# Mutating a minibinder against a PDZ domain

A tryptophan sat in a loop of the binding site on this PDZ domain-containing protein from Rhabditomorpha, near a strand and a helix that both faced an 87-residue minibinder. All structures and binding effects here were computed rather than measured, and the predictions may be mistaken.

Target sequence: MERVTVRMARSDRRTPWGFGVTEAPDGAVLIVNVIGGSLADRAGLRNGDVVDKLEDLDNLDINAVDRLLVTAHEKIELIVTRFVLTGNGKKWQKLPRKP

Starting binder: ERKLKVEIEIEAEDRKAAEELERKINELVEQLKKANSKEEAERILEKIQELLAKFGFRMRIRIEIDLEFTKGGKRFRVRFRYRNFGQ

Backbone model:
Amino acid sequence: MERVTVRMARSDRRTPWGFGVTEAPDGAVLIVNVIGGSLADRAGLRNGDVVDKLEDLDNLDINAVDRLLVTAHEKIELIVTRFVLTGNGKKWQKLPRKP
Amino acid sequence: ERKLKVEIEIEAEDRKAAEELERKINELVEQLKKANSKEEAERILEKIQELLAKFGFRMRIRIEIDLEFTKGGKRFRVRFRYRNFGQ
């Protein structure tokens, strides 16, 4: 896995960041629906990234991420964990406890 | 016993586009009410996510879906939560 810092800025707060978030079963916040050509895409955000920090805050649930992104105007900084699918990594393996 | 909780909030300057998206999502929610398996429910949620990918920019969308049902004495739960930032 990799830790990636993603920074994006906009001059007009009506310009969308170009991504959404969803909640994994364990409560982690996942990046989804990154729009090609968007601010998020150009900043290097990718689908499946796990939000570790947003605006230097950690331990965020989806409601906290939402609130921080709504209050952001011109720029945001995220730190994400990105899973590499080479070798034995599984993109959907989010169950640390096996049956 | 089947339990389904759905919250859909869509804010947009283009109200017609928001109403159309909500209508399309609600059609899929009606299918979700009838789903007979976790796999079927998950396929329907994938379709909802595809709609959100097509129409999500320039709208502020909040969706929460929580489905629980019992089949063969075994409890199944499917949860979907989504937020985007098209403000």
């Amino acid at each position: 896995m990799e830790r990636v810092t993603v920074r994006m800025a906009r001059s007009d707060r009506r310009t969308p960041w170009g991504f959404g978030v969803t909640e994994a079963p364990d409560g982690a916040v996942l990046i989804v629906n990154v729009i090609g050509g968007s601010l998020a895409d150009r900043a290097g955000l990718r689908n499946g990234d796990v939000v570790d920090k947003l605006e230097d805050l950690d331990n965020l649930d989806i409601n906290a991420v939402d609130r921080l992104l709504v209050t952001a105007h011109e720029k945001i900084e995220l730190i994400v964990t990105r899973f590499v699918l080479t070798g034995n990594g599984k993109k959907w393996q989010k169950l640390p406890r096996k049956p | 016993e089947r339990k389904l909780k759905v919250e859909i909030e869509i804010e947009a300057e283009d109200r017609k586009a928001a109403e159309e998206l909500e209508r399309k999502i609600n059609e899929l929610v009606e299918q979700l009410k009838k789903a007979n398996s976790k796999e079927e429910a998950e396929r329907i949620l994938e379709k909802i996510q595809e709609l959100l990918a097509k129409f999500g920019f320039r709208m502020r969308i909040r969706i929460e879906i929580d489905l629980e049902f019992t089949k063969g004495g075994k409890r199944f739960r499917v949860r979907f939560r989504y937020r985007n930032f098209g403000q």

The binder's third strand paired with the target's strand, making backbone hydrogen bonds from W17 to E23 of the target. Each design was compared with the working design, the best one up to that point.

## Design 1: R81->D/R83->E

On the binder's third strand, R81 and R83 formed salt bridges with the target's E23 and D66, respectively. If tested, the double mutation should come out behind the working design. No reliable pose emerged, plausibly because the new carboxylates would face acidic partners.

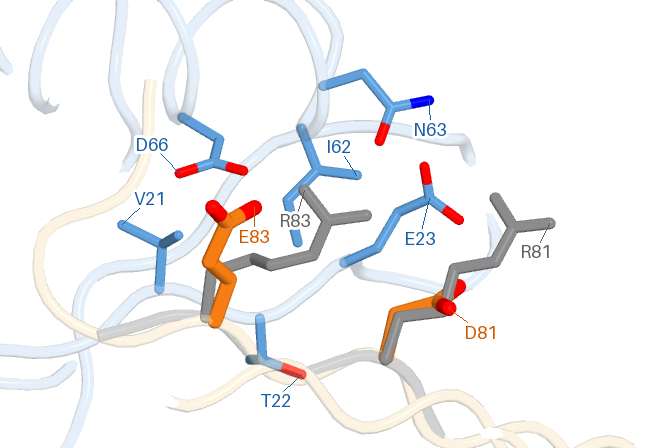
R81->D/R83->E laid onto the earlier pose, with old side chains gray, new ones orange and target residues, including E23 and D66, blue. Here and below, any dashes link polar atoms that lie close in one sampled model; the text goes by what most predictions agree on, which may be fewer bonds.

## Design 2: N84->G

Binder N84, on the same strand, only grazed the target's F19 and G20. Carrying glycine, the binder was predicted to bind far more strongly, and this became the working design. Contact there stayed faint, while binder F85 stopped packing against target F19. Removing the side chain may have eased crowding between the strands.

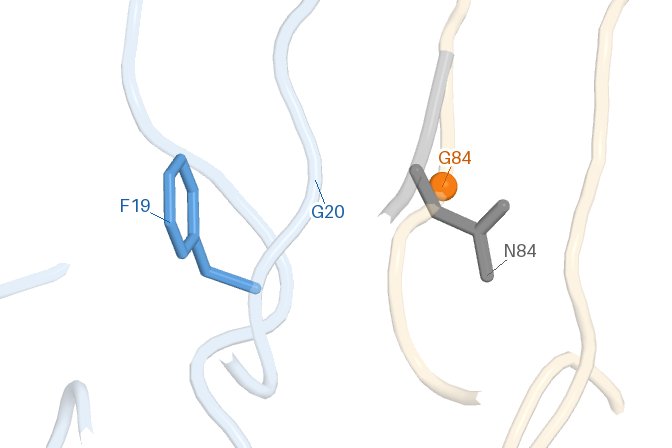
N84->G beside target F19 and G20.

## Design 3: F57->E/Q87->L

In the binder's loops, F57 rested on target I35 and Q87 brushed target P16. In the calculations, the pair appeared to boost binding, and both were carried forward. The new residues made the same contacts, leaving the gain unexplained.

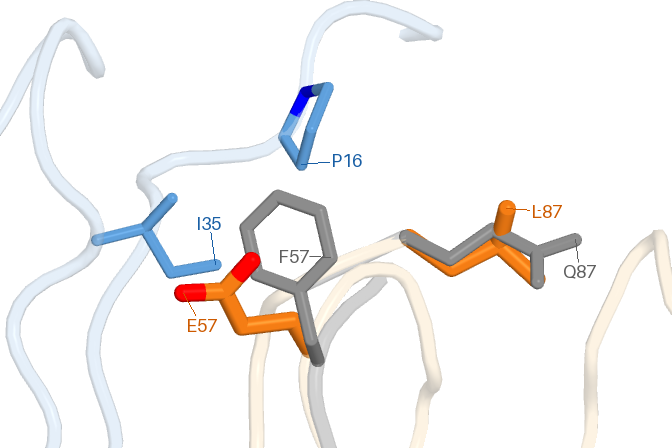
F57->E/Q87->L with target P16 and I35.

## Design 4: K24->R

K24, in the binder's first helix, had no lasting target contact. In a test, this mutation should finish about level with the working design, so it was not kept. Arginine preserved the charge and also stayed clear of the target.

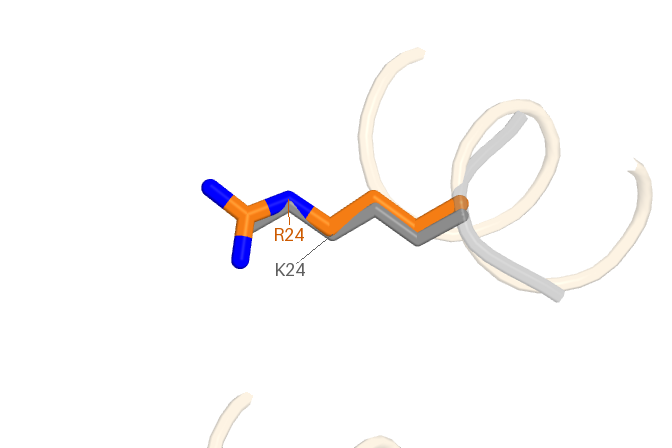
K24->R, with no target residue near enough to draw.

## Design 5: E46->Q/G86->E

Binder E46, in the second helix, lay off the interface, while loop residue G86 skimmed the target's P16, F19 and I35. With both mutations, the modelled interaction was far weaker. Q46 remained uninvolved and E86 packed against I35. A carboxylate may suit that nonpolar patch poorly, though neither mutation was tried alone.

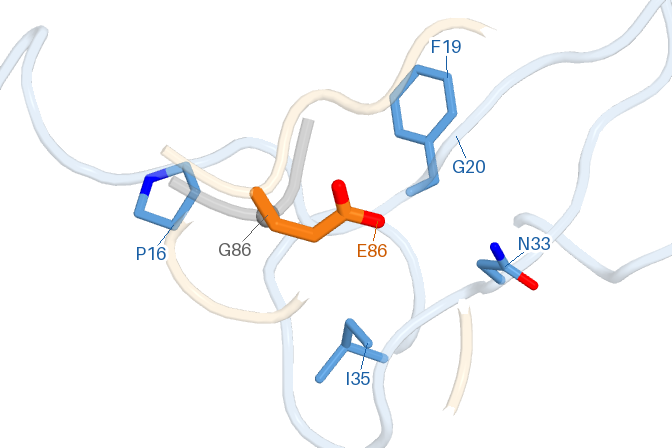
G86->E near target P16, F19 and I35.

## Design 6: E64->S/Y82->H/F85->Y/G86->I

Binder E64, on the second strand, grazed target N63. Y82 packed on the target's G20 and V32 and hydrogen-bonded to its N33. F85 lay against target D66 and L69, and G86 skimmed P16, F19 and I35. Computationally, the set appeared to compromise binding severely.

S64 lost touch with the target, H82 kept only faint contacts, Y85 hydrogen-bonded to D66, and I86 packed on I35. Binder R62 gained a salt bridge to D66, but R81 lost its bridge and E57 left I35. Losing tyrosine at 82 or crowding position 86 could have been responsible.

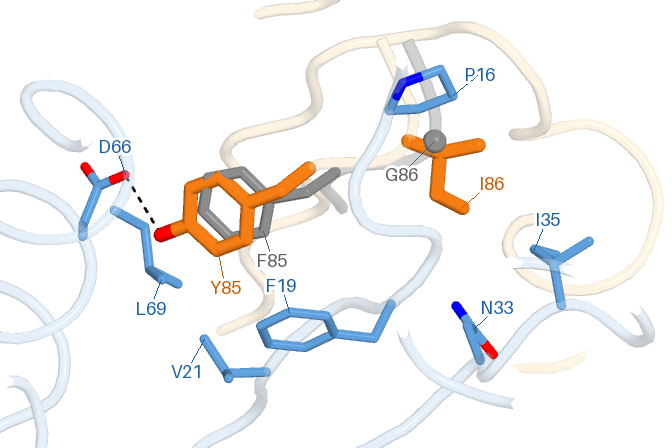
F85->Y and G86->I among target P16, F19, I35, D66 and L69.

## Design 7: K33->G/G56->A/E64->N/F85->Y

The binder's helical K33 and loop G56 had no stable target contacts. Its E64 grazed target N63, and F85 packed on target D66 and L69. If tested, this combination should come out ahead, and all four mutations entered the working design.

Y85 packed against the target's W17, D66 and L69 and hydrogen-bonded to D66, while A56 reached I35. G33 and N64 made no steady contact, and R81 lost its salt bridge to E23. Tyrosine can serve both nonpolar and acidic neighbors, and alanine adds a little packing surface, but neither could be credited alone.

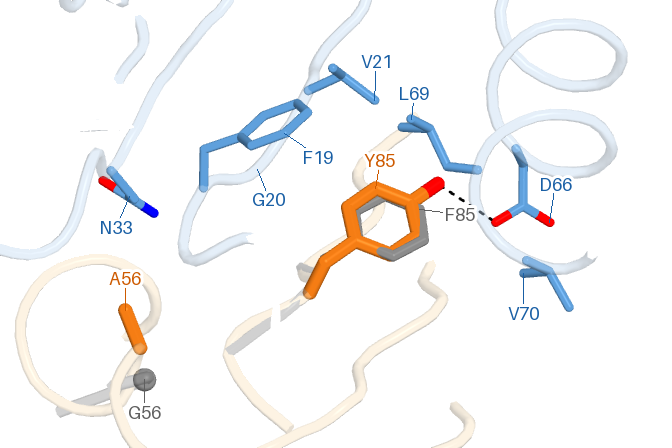
F85->Y and G56->A with target F19, V21, N33, D66 and L69.

## Design 8: Y85->I

Binder Y85 contacted the target's W17, D66 and L69, with backbone bonds to G18 and F19. Carrying isoleucine, the binder formed a far weaker predicted interaction. Only the F19 backbone bond and packing on D66 survived there, and binder A56 left target I35. The shorter, branched side chain probably could not fill the space an aromatic ring had occupied.

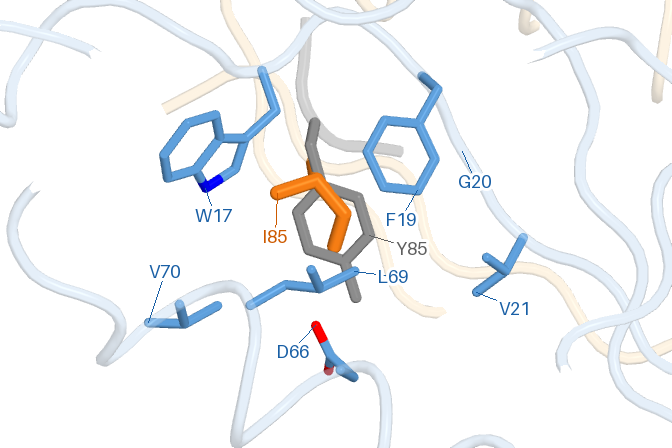
Y85->I among target W17, F19, D66 and L69.

## Design 9: L45->I/Q49->L/E57->L/R83->Q

The binder's L45 and Q49, in the second helix, had no persistent contacts, and E57 rested on target I35. R83 packed on the target's V21, I62 and D66 and hydrogen-bonded to N63. In the modelling, these mutations appeared to undermine binding greatly.

Q83 kept the packing but lost the N63 bond, while contacts at the other mutated positions were unchanged. Losing a positive charge near D66 was a plausible cause, though not an isolated one.

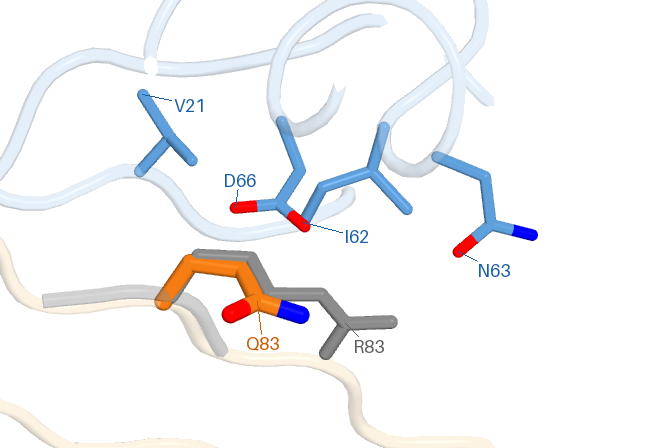
R83->Q beside target V21, I62, N63 and D66.

## Design 10: Q49->K

Binder Q49 had no steady partner on the target. If tested, the lysine variant should roughly tie with the working design, which stayed in place. The added charge found no partner either.

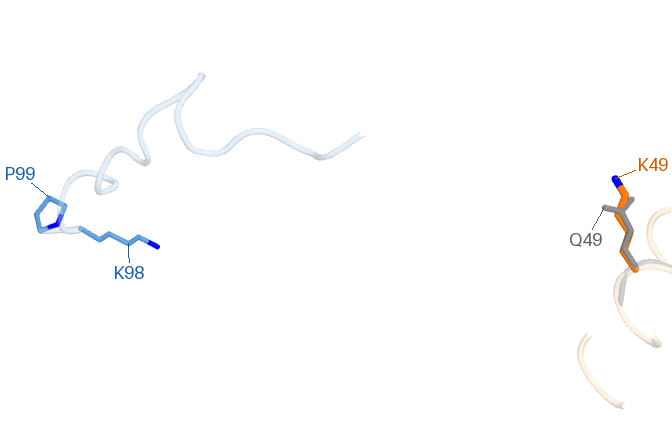
Q49->K with target K98 and P99.

## Design 11: R81->Y/L87->F

Binder R81 made backbone bonds to the target's T22 and E23 and packed on E23 and I62, while L87 brushed target P16. With two new aromatic residues, the binder's computed interaction was weaker. Y81 retained the backbone bonds and I62 contact but no longer packed on E23, and F87 still only brushed P16. Arginine may have complemented the acidic E23 even without a steady salt bridge.

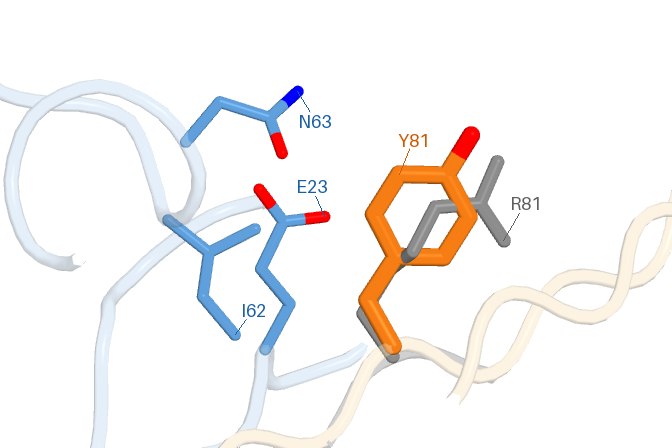
R81->Y near target E23, I62 and N63.

## Design 12: A53->H

A53, in the binder's second helix, lightly touched target N33. By prediction, the mutation appeared about neutral, and it was not kept. Histidine hydrogen-bonded to N33, but such a bond may merely replace one to water.

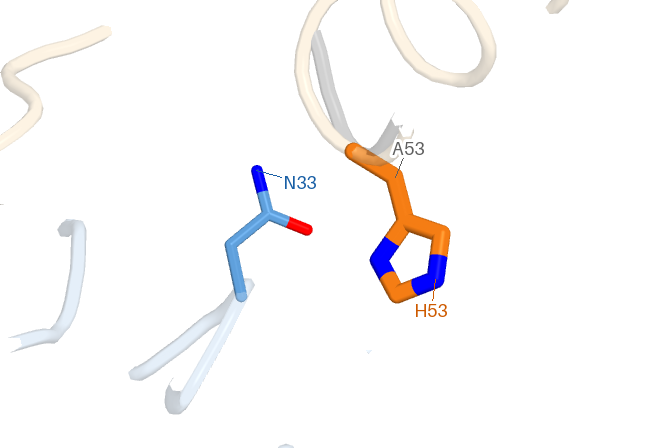
A53->H beside target N33.

## Design 13: Y82->L

Binder Y82 packed on target V32 and hydrogen-bonded to target N33. In a test, the leucine variant should fall behind the working design. L82 only skimmed its neighbors, and binder A56 left target I35, although binder R60 gained a salt bridge to target D66. Leucine, like histidine earlier, probably lacked the reach to engage both V32 and N33.

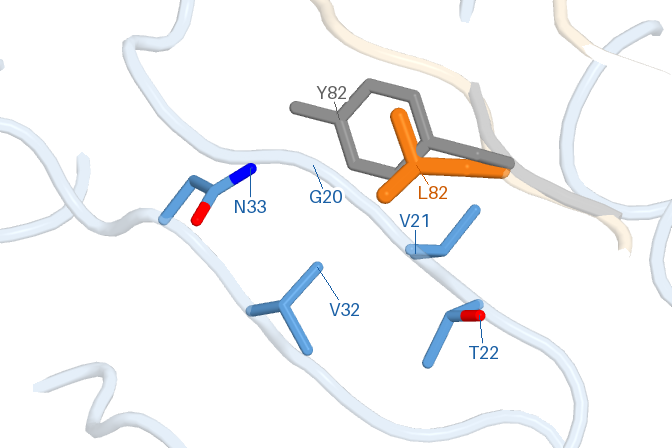
Y82->L with target V21, T22, V32 and N33.

## Design 14: L52->H/R62->Q

The binder's helical L52 grazed target N33, and its second-strand R62 formed a salt bridge with target D66. Carrying both mutations, the binder was expected to bind far more weakly.

H52 still grazed N33, and Q62 hardly reached D66. Binder Q49 and A53 gained contacts around target V32 and N33, while A56 and E57 left I35. The lost salt bridge or a shifted helix could each have contributed.

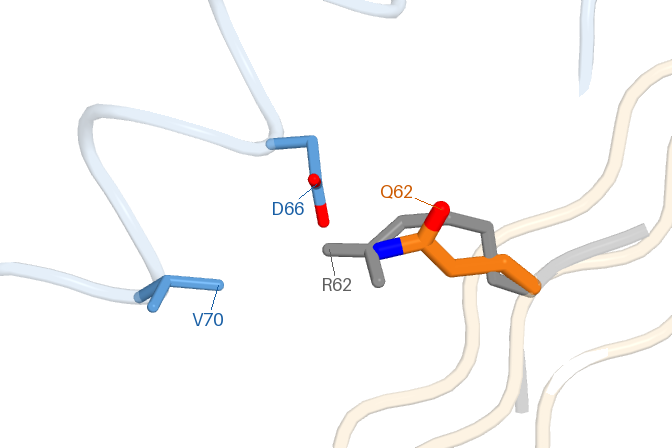
R62->Q near target D66 and V70.

## Design 15: L52->Y

Binder L52, with its faint contact to target N33, was next mutated alone. In the calculations, tyrosine appeared to compromise binding heavily. It touched N33 just as lightly, but binder A56 lost target I35, as it had in the design with H52. A ring here may have displaced the neighboring loop.

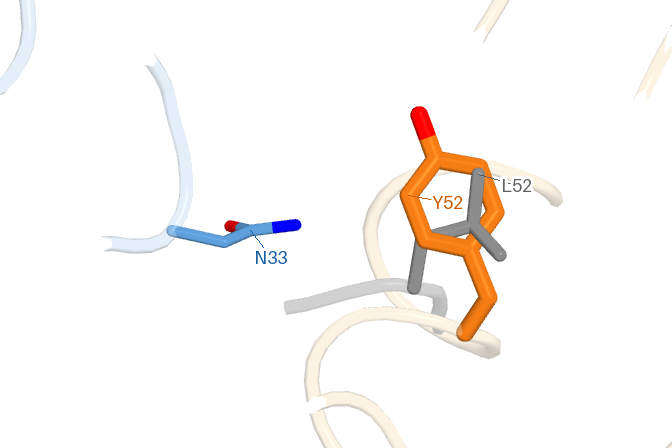
L52->Y beside target N33.

## Design 16: L52->N

The same lightly touching binder leucine was replaced with asparagine. If tested, this variant should come out about level with the working design, so it was not kept. N52 grazed target N33, and binder Q49 gained a hydrogen bond to target T22. Shape therefore seemed to matter more than polarity at 52.

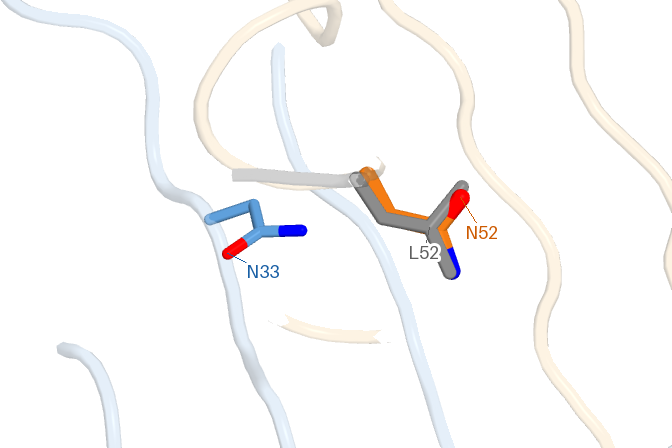
L52->N beside target N33.

## What the predictions favored

Design 7 was the best overall, with a confidently modelled interface and far better predicted binding than the start. It carried K33->G/G56->A/F57->E/E64->N/N84->G/F85->Y/Q87->L.

Final binder: ERKLKVEIEIEAEDRKAAEELERKINELVEQLGKANSKEEAERILEKIQELLAKFAERMRIRINIDLEFTKGGKRFRVRFRYRGYGL

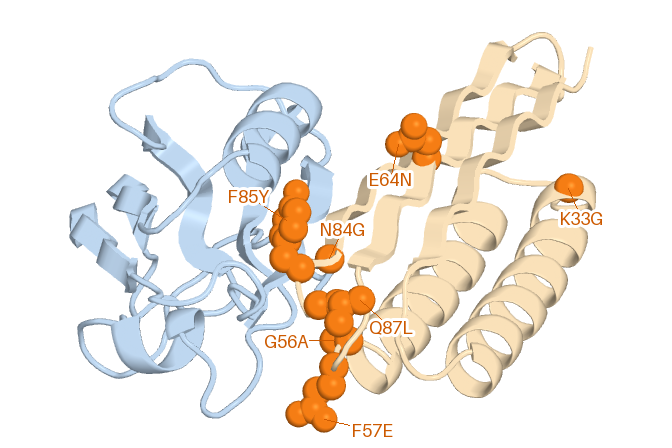
The final complex, with the target pale blue, the binder pale orange and side chains differing from the start as orange spheres.

The predictions favored a binder strand paired along the target's G18 to E23, with glycine at binder position 84. Position 85 called for an aromatic ring against target W17, D66 and L69, and 82 for a tyrosine spanning target V32 and N33.

The best design set binder arginines 79 and 81 by target E23, and 62 and 83 by target D66, while its A56 and E57 covered target I35. None of those arginines was mutated alone, but every design that replaced one had poorer predicted binding.

The predictions argued against acids at binder positions 81 and 83, aliphatic replacements at 82 or 85, rings at 52 and, less certainly, larger residues at 86.